Side-chain edits in a nanobody directed at the mono-oxygenase ydhR

The target is the mono-oxygenase ydhR from Pseudomonadota.

Target sequence: MQDTPLFTEIVAFAIPQGMSRDEVLAAYAASAPIWREHPELIRKNYLLDLDGRRGGGVYLWRSRAAAVEAHGPAFRARINAAFGAEPAISIFETPLIVDNAPVPA

Starting nanobody, numbered sequentially along the chain: QVQLVESGGGLVQPGGSLRLSCAASGFTFFVDIMNWVRQPPGKGLEWVSGITGIRLTATYADSVEGRFTIIRDNDKKMVYLQMTSLKTEDTAVYYCARESLFGPDTPMGGIDVEGQGTQVTVSS

The predicted pose of the binder on its target:
Amino acid sequence: MQDTPLFTEIVAFAIPQGMSRDEVLAAYAASAPIWREHPELIRKNYLLDLDGRRGGGVYLWRSRAAAVEAHGPAFRARINAAFGAEPAISIFETPLIVDNAPVPA
Amino acid sequence: QVQLVESGGGLVQPGGSLRLSCAASGFTFFVDIMNWVRQPPGKGLEWVSGITGIRLTATYADSVEGRFTIIRDNDKKMVYLQMTSLKTEDTAVYYCARESLFGPDTPMGGIDVEGQGTQVTVSS
Repeated sequence: MQDTPLFTEIVAFAIPQGMSRDEVLAAYAASAPIWREHPELIRKNYLLDLDGRRGGGVYLWRSRAAAVEAHGPAFRARINAAFGAEPAISIFETPLIVDNAPVPA
Repeated sequence: QVQLVESGGGLVQPGGSLRLSCAASGFTFFVDIMNWVRQPPGKGLEWVSGITGIRLTATYADSVEGRFTIIRDNDKKMVYLQMTSLKTEDTAVYYCARESLFGPDTPMGGIDVEGQGTQVTVSS
């Protein structure tokens, strides 16, 4: 048994004025099957600002390398081309998790 | 079901023009990046052009820039490739392919060919 450090990645971006909330949610949903199959990803929380025009994701990763690889130059270029600005990306070591979700029966 | 149906191919002489169409269904069209890729006879897939969904930013391979125009109609869920000044080396099966905006980078670039393609033959 190995205590391998986990990593939390935060991705944030500005949503362009021409993109509605429903369009953002549709784009999120379109990406979900791809992330669901990612072997290094433990959890992804999709984010949408309540009052502003910002979105993003919070990722819990098995390794820092996987996070860096998934959100590399091509991802940043796609967001810049589509939205007109690069995303903000931060990666943190995750030394402790408190998880209050019910354990499945 | 994701479906991408290409059409508009045919036989054309060098210097001629064709317009390819791609009809999309089964996914959120207007948020993904849409691409044209082609497979020349006996060769692998070659990227031709791409266009973003929101800002409609178009990019082209060097070999087709100035001759091909990618066009996107989000309301009709259509992508087009207007080809002019066609050359024999443009002979290929042409596919439209989607690229997820919020998907991860992958070693394979994230572009998936899903349709049957449309044959373009440029020949005297």

All structures and binding effects described here are computed predictions that only experiments could confirm.

The first round makes the binder edit Gly110Asn, at a glycine with no stable target contact. Computed binding is essentially unchanged, and the starting design remains the current lead. The asparagine only grazes target Ile34 and Arg78, probably too lightly to matter.

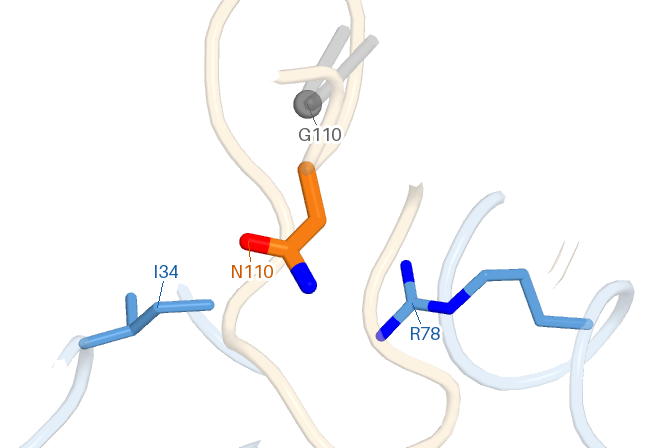
Gly110Asn beside target Ile34 and Arg78, with the old residue in gray, the new in orange and the target's residues in blue. The close-ups each come from a single predicted structure, whose polar contacts are dashed; only those that persist from model to model count as bonds in the text.

Round two applies Phe30His/Leu101Gly. Binder Phe30 rests against target Glu23, while Leu101 contacts target Arg78, Ile79, Ala82 and Phe83 and hydrogen-bonds to Arg78 through its backbone. The variant is predicted to bind far more weakly and is dropped. No reliable bound structure emerges. Stripping the leucine from a largely hydrophobic patch is a plausible cause, although the edits are not separated.

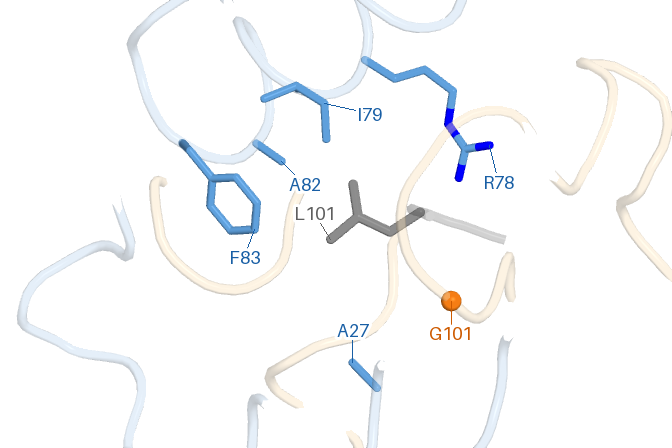
Leu101Gly with target Ala27, Arg78, Ile79, Ala82 and Phe83.

In round three, Phe30Arg/Ser100Pro replaces the same phenylalanine and a serine whose backbone hydrogen-bonds to target Arg78. The pair is expected to enhance affinity and is carried forward. Arg30 forms a salt bridge with target Glu23 and a hydrogen bond to the backbone of target Gly18, while Pro100 lies against target Ala30, Ser31 and Ile34. Binder Val31 gains contacts with target Met19 and Glu23, though binder Asp105 loses its salt bridge to Arg78. Charge pairing, closer packing or both may account for the gain.

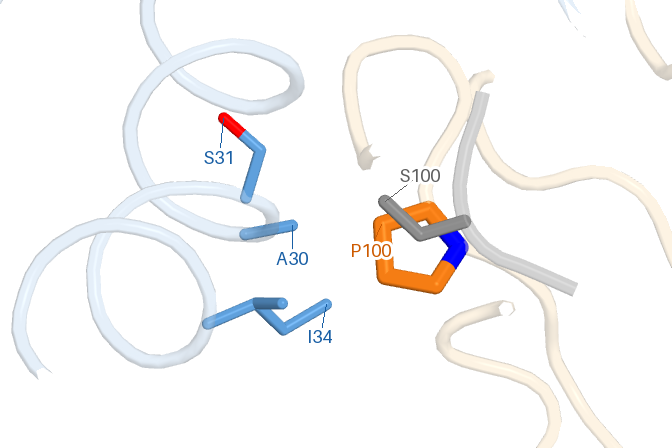
Ser100Pro with target Ala30, Ser31 and Ile34.

Round four tests Pro107Asn, where the proline has no lasting target contact. Predicted affinity stays about level, and the proline is retained. The asparagine also fails to engage the target, which probably explains the indifference.

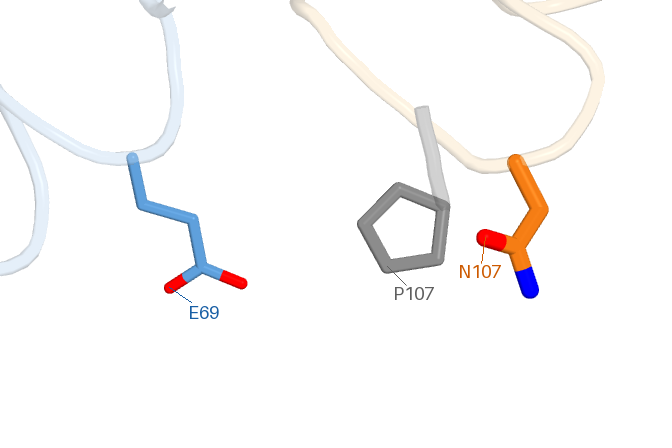
Pro107Asn with target Glu69.

Asp32Phe, in round five, alters an aspartate that only brushes target Ala30. Computed binding goes up, and this variant becomes the current lead. The ring now sits against Ala30, whose methyl group likely suits a nonpolar partner better than a carboxylate. Elsewhere, the backbone of binder Pro104 gains a hydrogen bond to target Arg78, while binder Glu99 and Pro100 lose some packing.

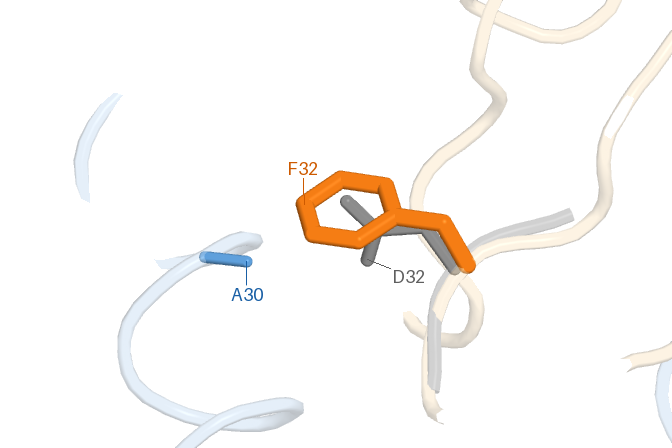
Asp32Phe with target Ala30.

Round six introduces Thr57Ile/Leu101Tyr. Binder Thr57 touches target Ala81 and hydrogen-bonds to its backbone, and Leu101 lies against target Arg78, Ala82 and Phe83. The variant is inferior by the score and is set aside. Ile57 still touches Ala81 but lacks the hydroxyl for the hydrogen bond. Tyr101 keeps its backbone bond to Arg78, but its packing narrows to Ala82 and Phe83. The larger, more polar ring may fit poorly, though either edit could be responsible.

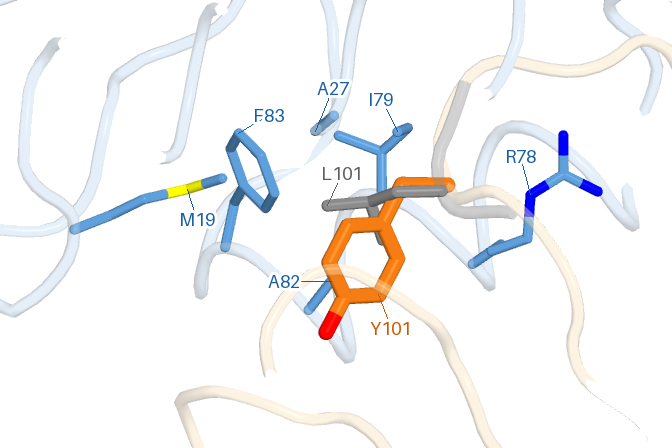
Leu101Tyr with target Met19, Ala27, Arg78, Ile79, Ala82 and Phe83.

Round seven makes Gly103Pro at a glycine whose backbone hydrogen-bonds to target Arg78. Computed binding holds steady, and the glycine stays. Proline preserves the bond and adds packing with target Ile34 and Arg78, but binder Pro100 loses Ile34 and Pro104 loses its bond to Arg78, so gains and losses may cancel.

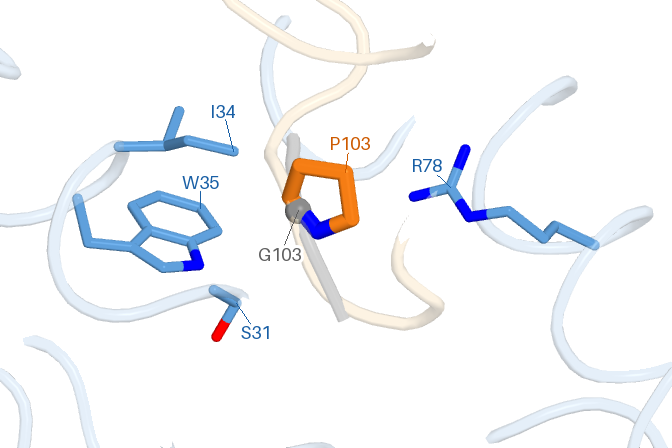
Gly103Pro with target Ser31, Ile34, Trp35 and Arg78.

In round eight, Ile33Asp replaces an isoleucine that leans on target Arg78. The edit is expected to reduce affinity and is not kept. The aspartate scarcely reaches the arginine and forms no salt bridge. Arginine offers a hydrocarbon stretch as well as a charge, and nonpolar packing seems the more useful interaction from this position.

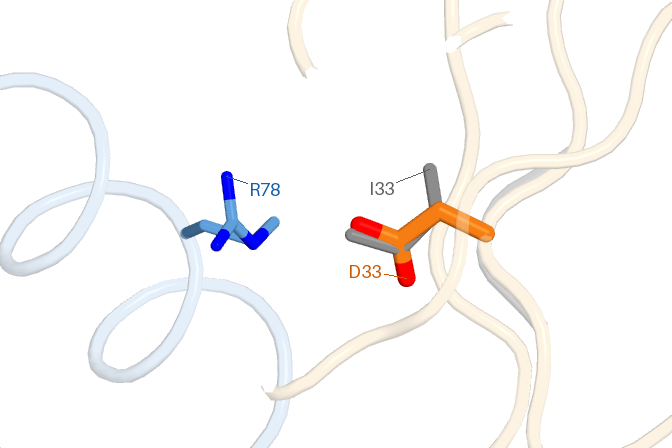
Ile33Asp with target Arg78.

Round nine tests Val31His/Pro104Met. Binder Val31 contacts target Met19, Glu23 and Ala27, while Pro104 contacts target Ile34, Trp35 and Ala70 and bonds to Arg78 through its backbone. Computed binding goes down sharply, and both edits are discarded. His31 hydrogen-bonds to the Glu23 backbone but gives up Met19 and Ala27. Met104 trades Ala70 for target His38 and loses the Arg78 bond. Binder Thr28 and Arg30 also lose contacts, suggesting that one or both larger side chains disturb a close fit.

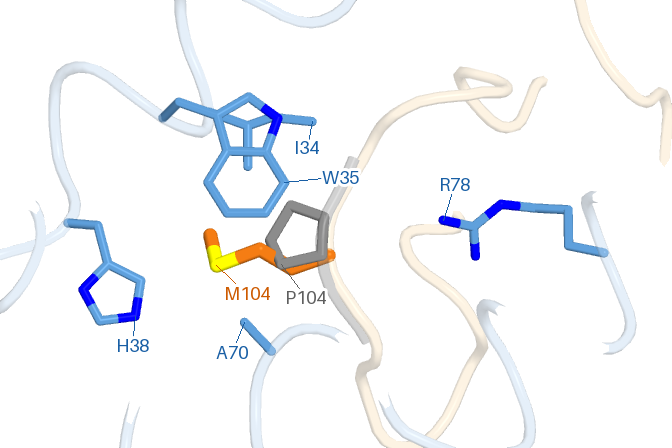
Pro104Met with target Ile34, Trp35, His38, Ala70 and Arg78.

Round ten repeats Gly110Asn, with the glycine still lacking a stable contact. The variant is predicted to bind more tightly and becomes the current lead. Asn110 now settles against target Ile34, while binder Pro100 and Leu101 regain target Ala30 and Ile79, respectively. Since the same edit made little difference in the starting design, the intervening edits may have positioned this loop to benefit from it.

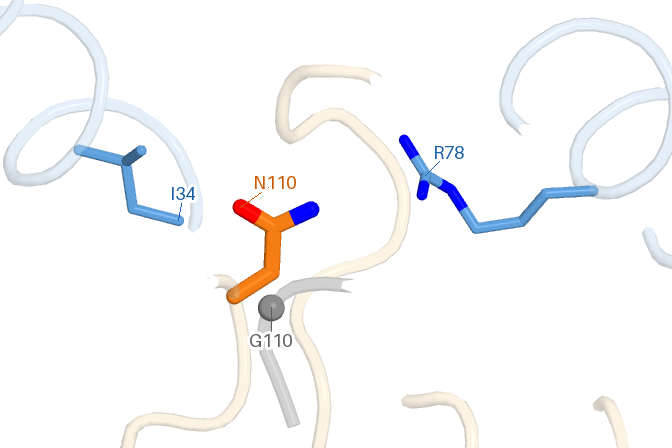
Gly110Asn with target Ile34 and Arg78.

In round eleven, Asp105Gly removes an aspartate that contacts target Ala70, Gly72, Ala74 and Phe75 and hydrogen-bonds to the backbones of Gly72, Ala74 and Phe75. Predicted affinity is about the same, and Asp105 is retained. Glycine loses those interactions but keeps a backbone-to-backbone bond with Ala70 and adds a backbone bond to target Arg78. The contacts do not readily explain so small an effect; perhaps the aspartate's bonds only repay the cost of taking its charge out of water.

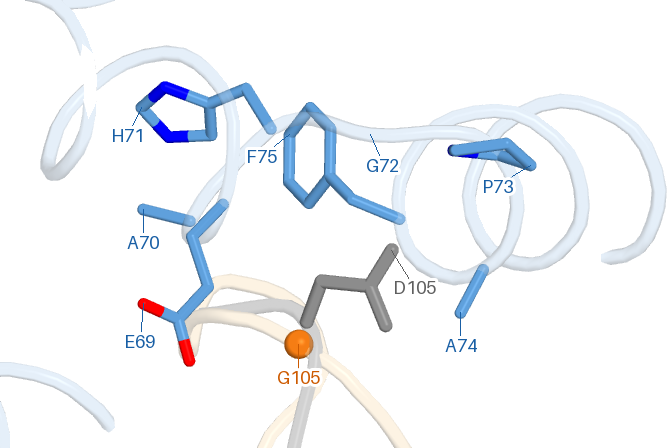
Asp105Gly with the target stretch from Glu69 to Phe75.

Round twelve applies Thr28Tyr/Asp105Phe, changing that aspartate together with a threonine that touches target Ala26. The variant is far inferior by the score and is dropped. Tyr28 still meets Ala26, whereas Phe105 keeps only the backbone bond to target Ala70 and contact with Ala74. Binder Val31 and Ile54 lose target Met19 and Pro16, respectively. Because glycine is tolerated at 105, added bulk at either edited site is a likelier cause than the missing aspartate bonds.

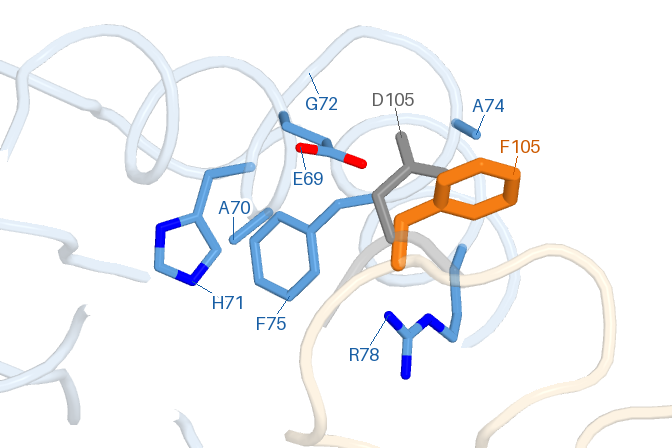
Asp105Phe with target Glu69, Ala70, His71, Gly72, Ala74, Phe75 and Arg78.

Asn110Trp, in round thirteen, enlarges the residue resting on target Ile34. Computed binding goes down, so the asparagine stays. Tryptophan also contacts Ile34, leaving the loss unexplained by contacts, though the site may prefer a smaller or more polar group.

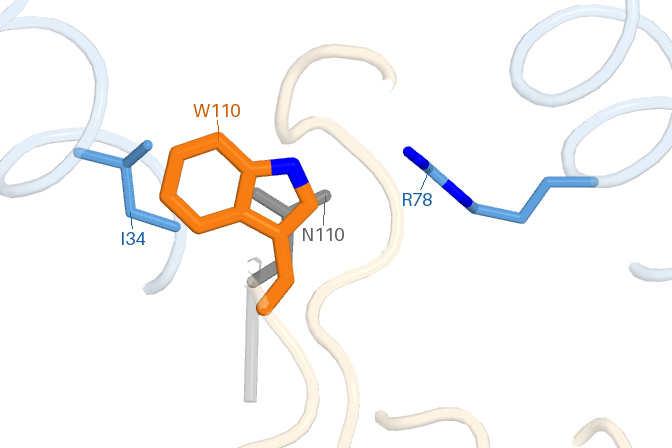
Asn110Trp with target Ile34 and Arg78.

Round fourteen makes Ile54Leu at a side chain touching target Pro16 and Met19. The variant is comparable by the score and is not adopted. Leucine keeps Met19 and loses Pro16, suggesting that the Pro16 contact contributes little.

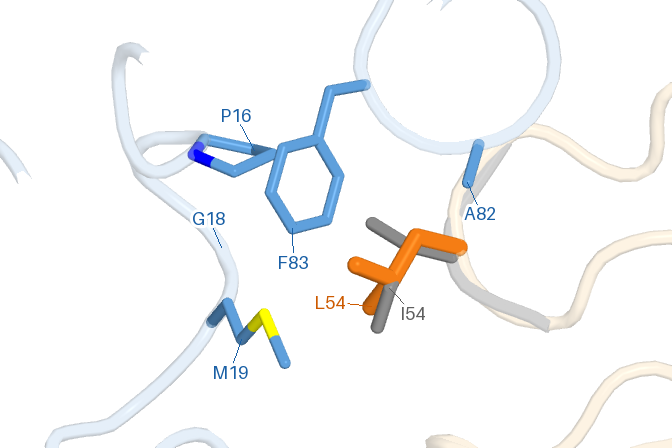
Ile54Leu with target Pro16, Gly18, Met19, Ala82 and Phe83.

In round fifteen, Thr57Ala shortens the threonine that hydrogen-bonds to the backbone of target Ala81. Computed binding hardly moves, and the threonine remains. Alanine touches Ala81 without the bond, which therefore appears dispensable. This points toward Tyr101 as the liability in round six, although Ile57 is not tested alone.

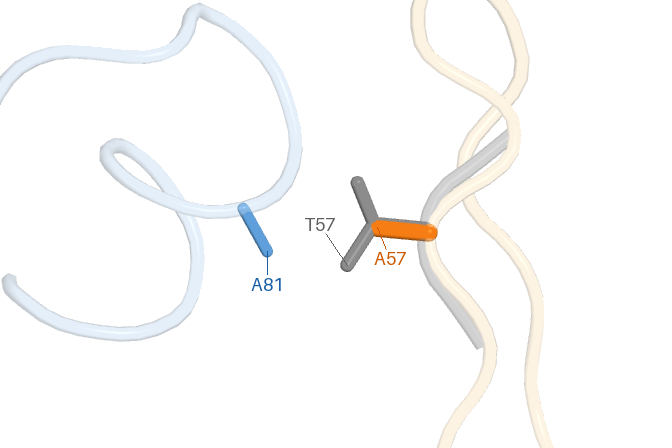
Thr57Ala with target Ala81.

Round sixteen tests Leu101Arg, where the leucine lies against target Ile79, Ala82 and Phe83. The edit is expected to reduce affinity greatly and is rejected. Arginine keeps Ala82, Phe83 and the backbone bond to target Arg78 but loses Ile79, and binder Val31 and Pro104 also lose contacts. A positive charge is probably costly in a hydrophobic patch next to the target's own arginine.

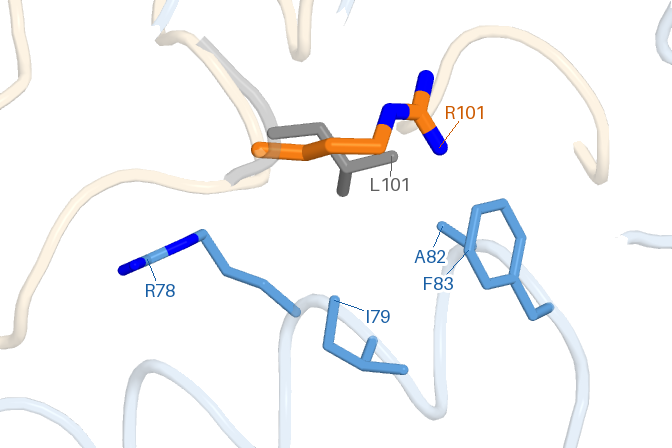
Leu101Arg with target Arg78, Ile79, Ala82 and Phe83.

The best design overall carries Phe30Arg/Asp32Phe/Ser100Pro/Gly110Asn and is predicted to bind far more tightly than the starting nanobody.

Final sequence: QVQLVESGGGLVQPGGSLRLSCAASGFTFRVFIMNWVRQPPGKGLEWVSGITGIRLTATYADSVEGRFTIIRDNDKKMVYLQMTSLKTEDTAVYYCAREPLFGPDTPMGNIDVEGQGTQVTVSS

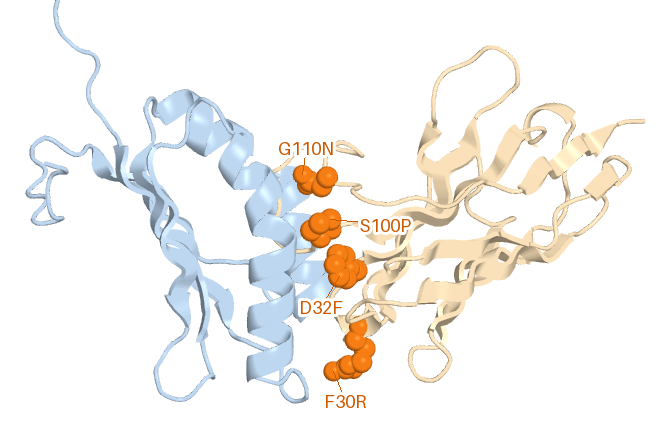
The final complex, with the target in pale blue, the binder in pale orange and the side chains that differ from the start as orange spheres.

Against ydhR, the predictions favor a binder that lays mostly nonpolar side chains on the target's helices and offers backbone hydrogen bonds to target Arg78. Binder positions 100 to 105 form the center of the modelled interface. Leucine is preferred at 101, against target Ile79, Ala82 and Phe83, and prolines at 100 and 104 both meet target Ile34. Binder Phe102 contacts target Phe13, Ala27, Tyr28, Ile79 and Phe83, although no edit tests its importance.

Around this center, the predictions favor phenylalanine at binder position 32 against target Ala30, isoleucine at 33 against Arg78 and, with the other retained edits present, asparagine at 110 against Ile34. Arginine at 30, opposite target Glu23, is supported only jointly with Pro100. Binder positions 54, 57, 103 and 107 tolerate the single edits tried without gaining from them, as 105 tolerates glycine. The predictions argue against arginine at 101, aspartate at 33 and tryptophan at 110. Less conclusively, since they come from paired edits, they also disfavor glycine or tyrosine at 101 and bulkier side chains at 28, 31, 104 and 105.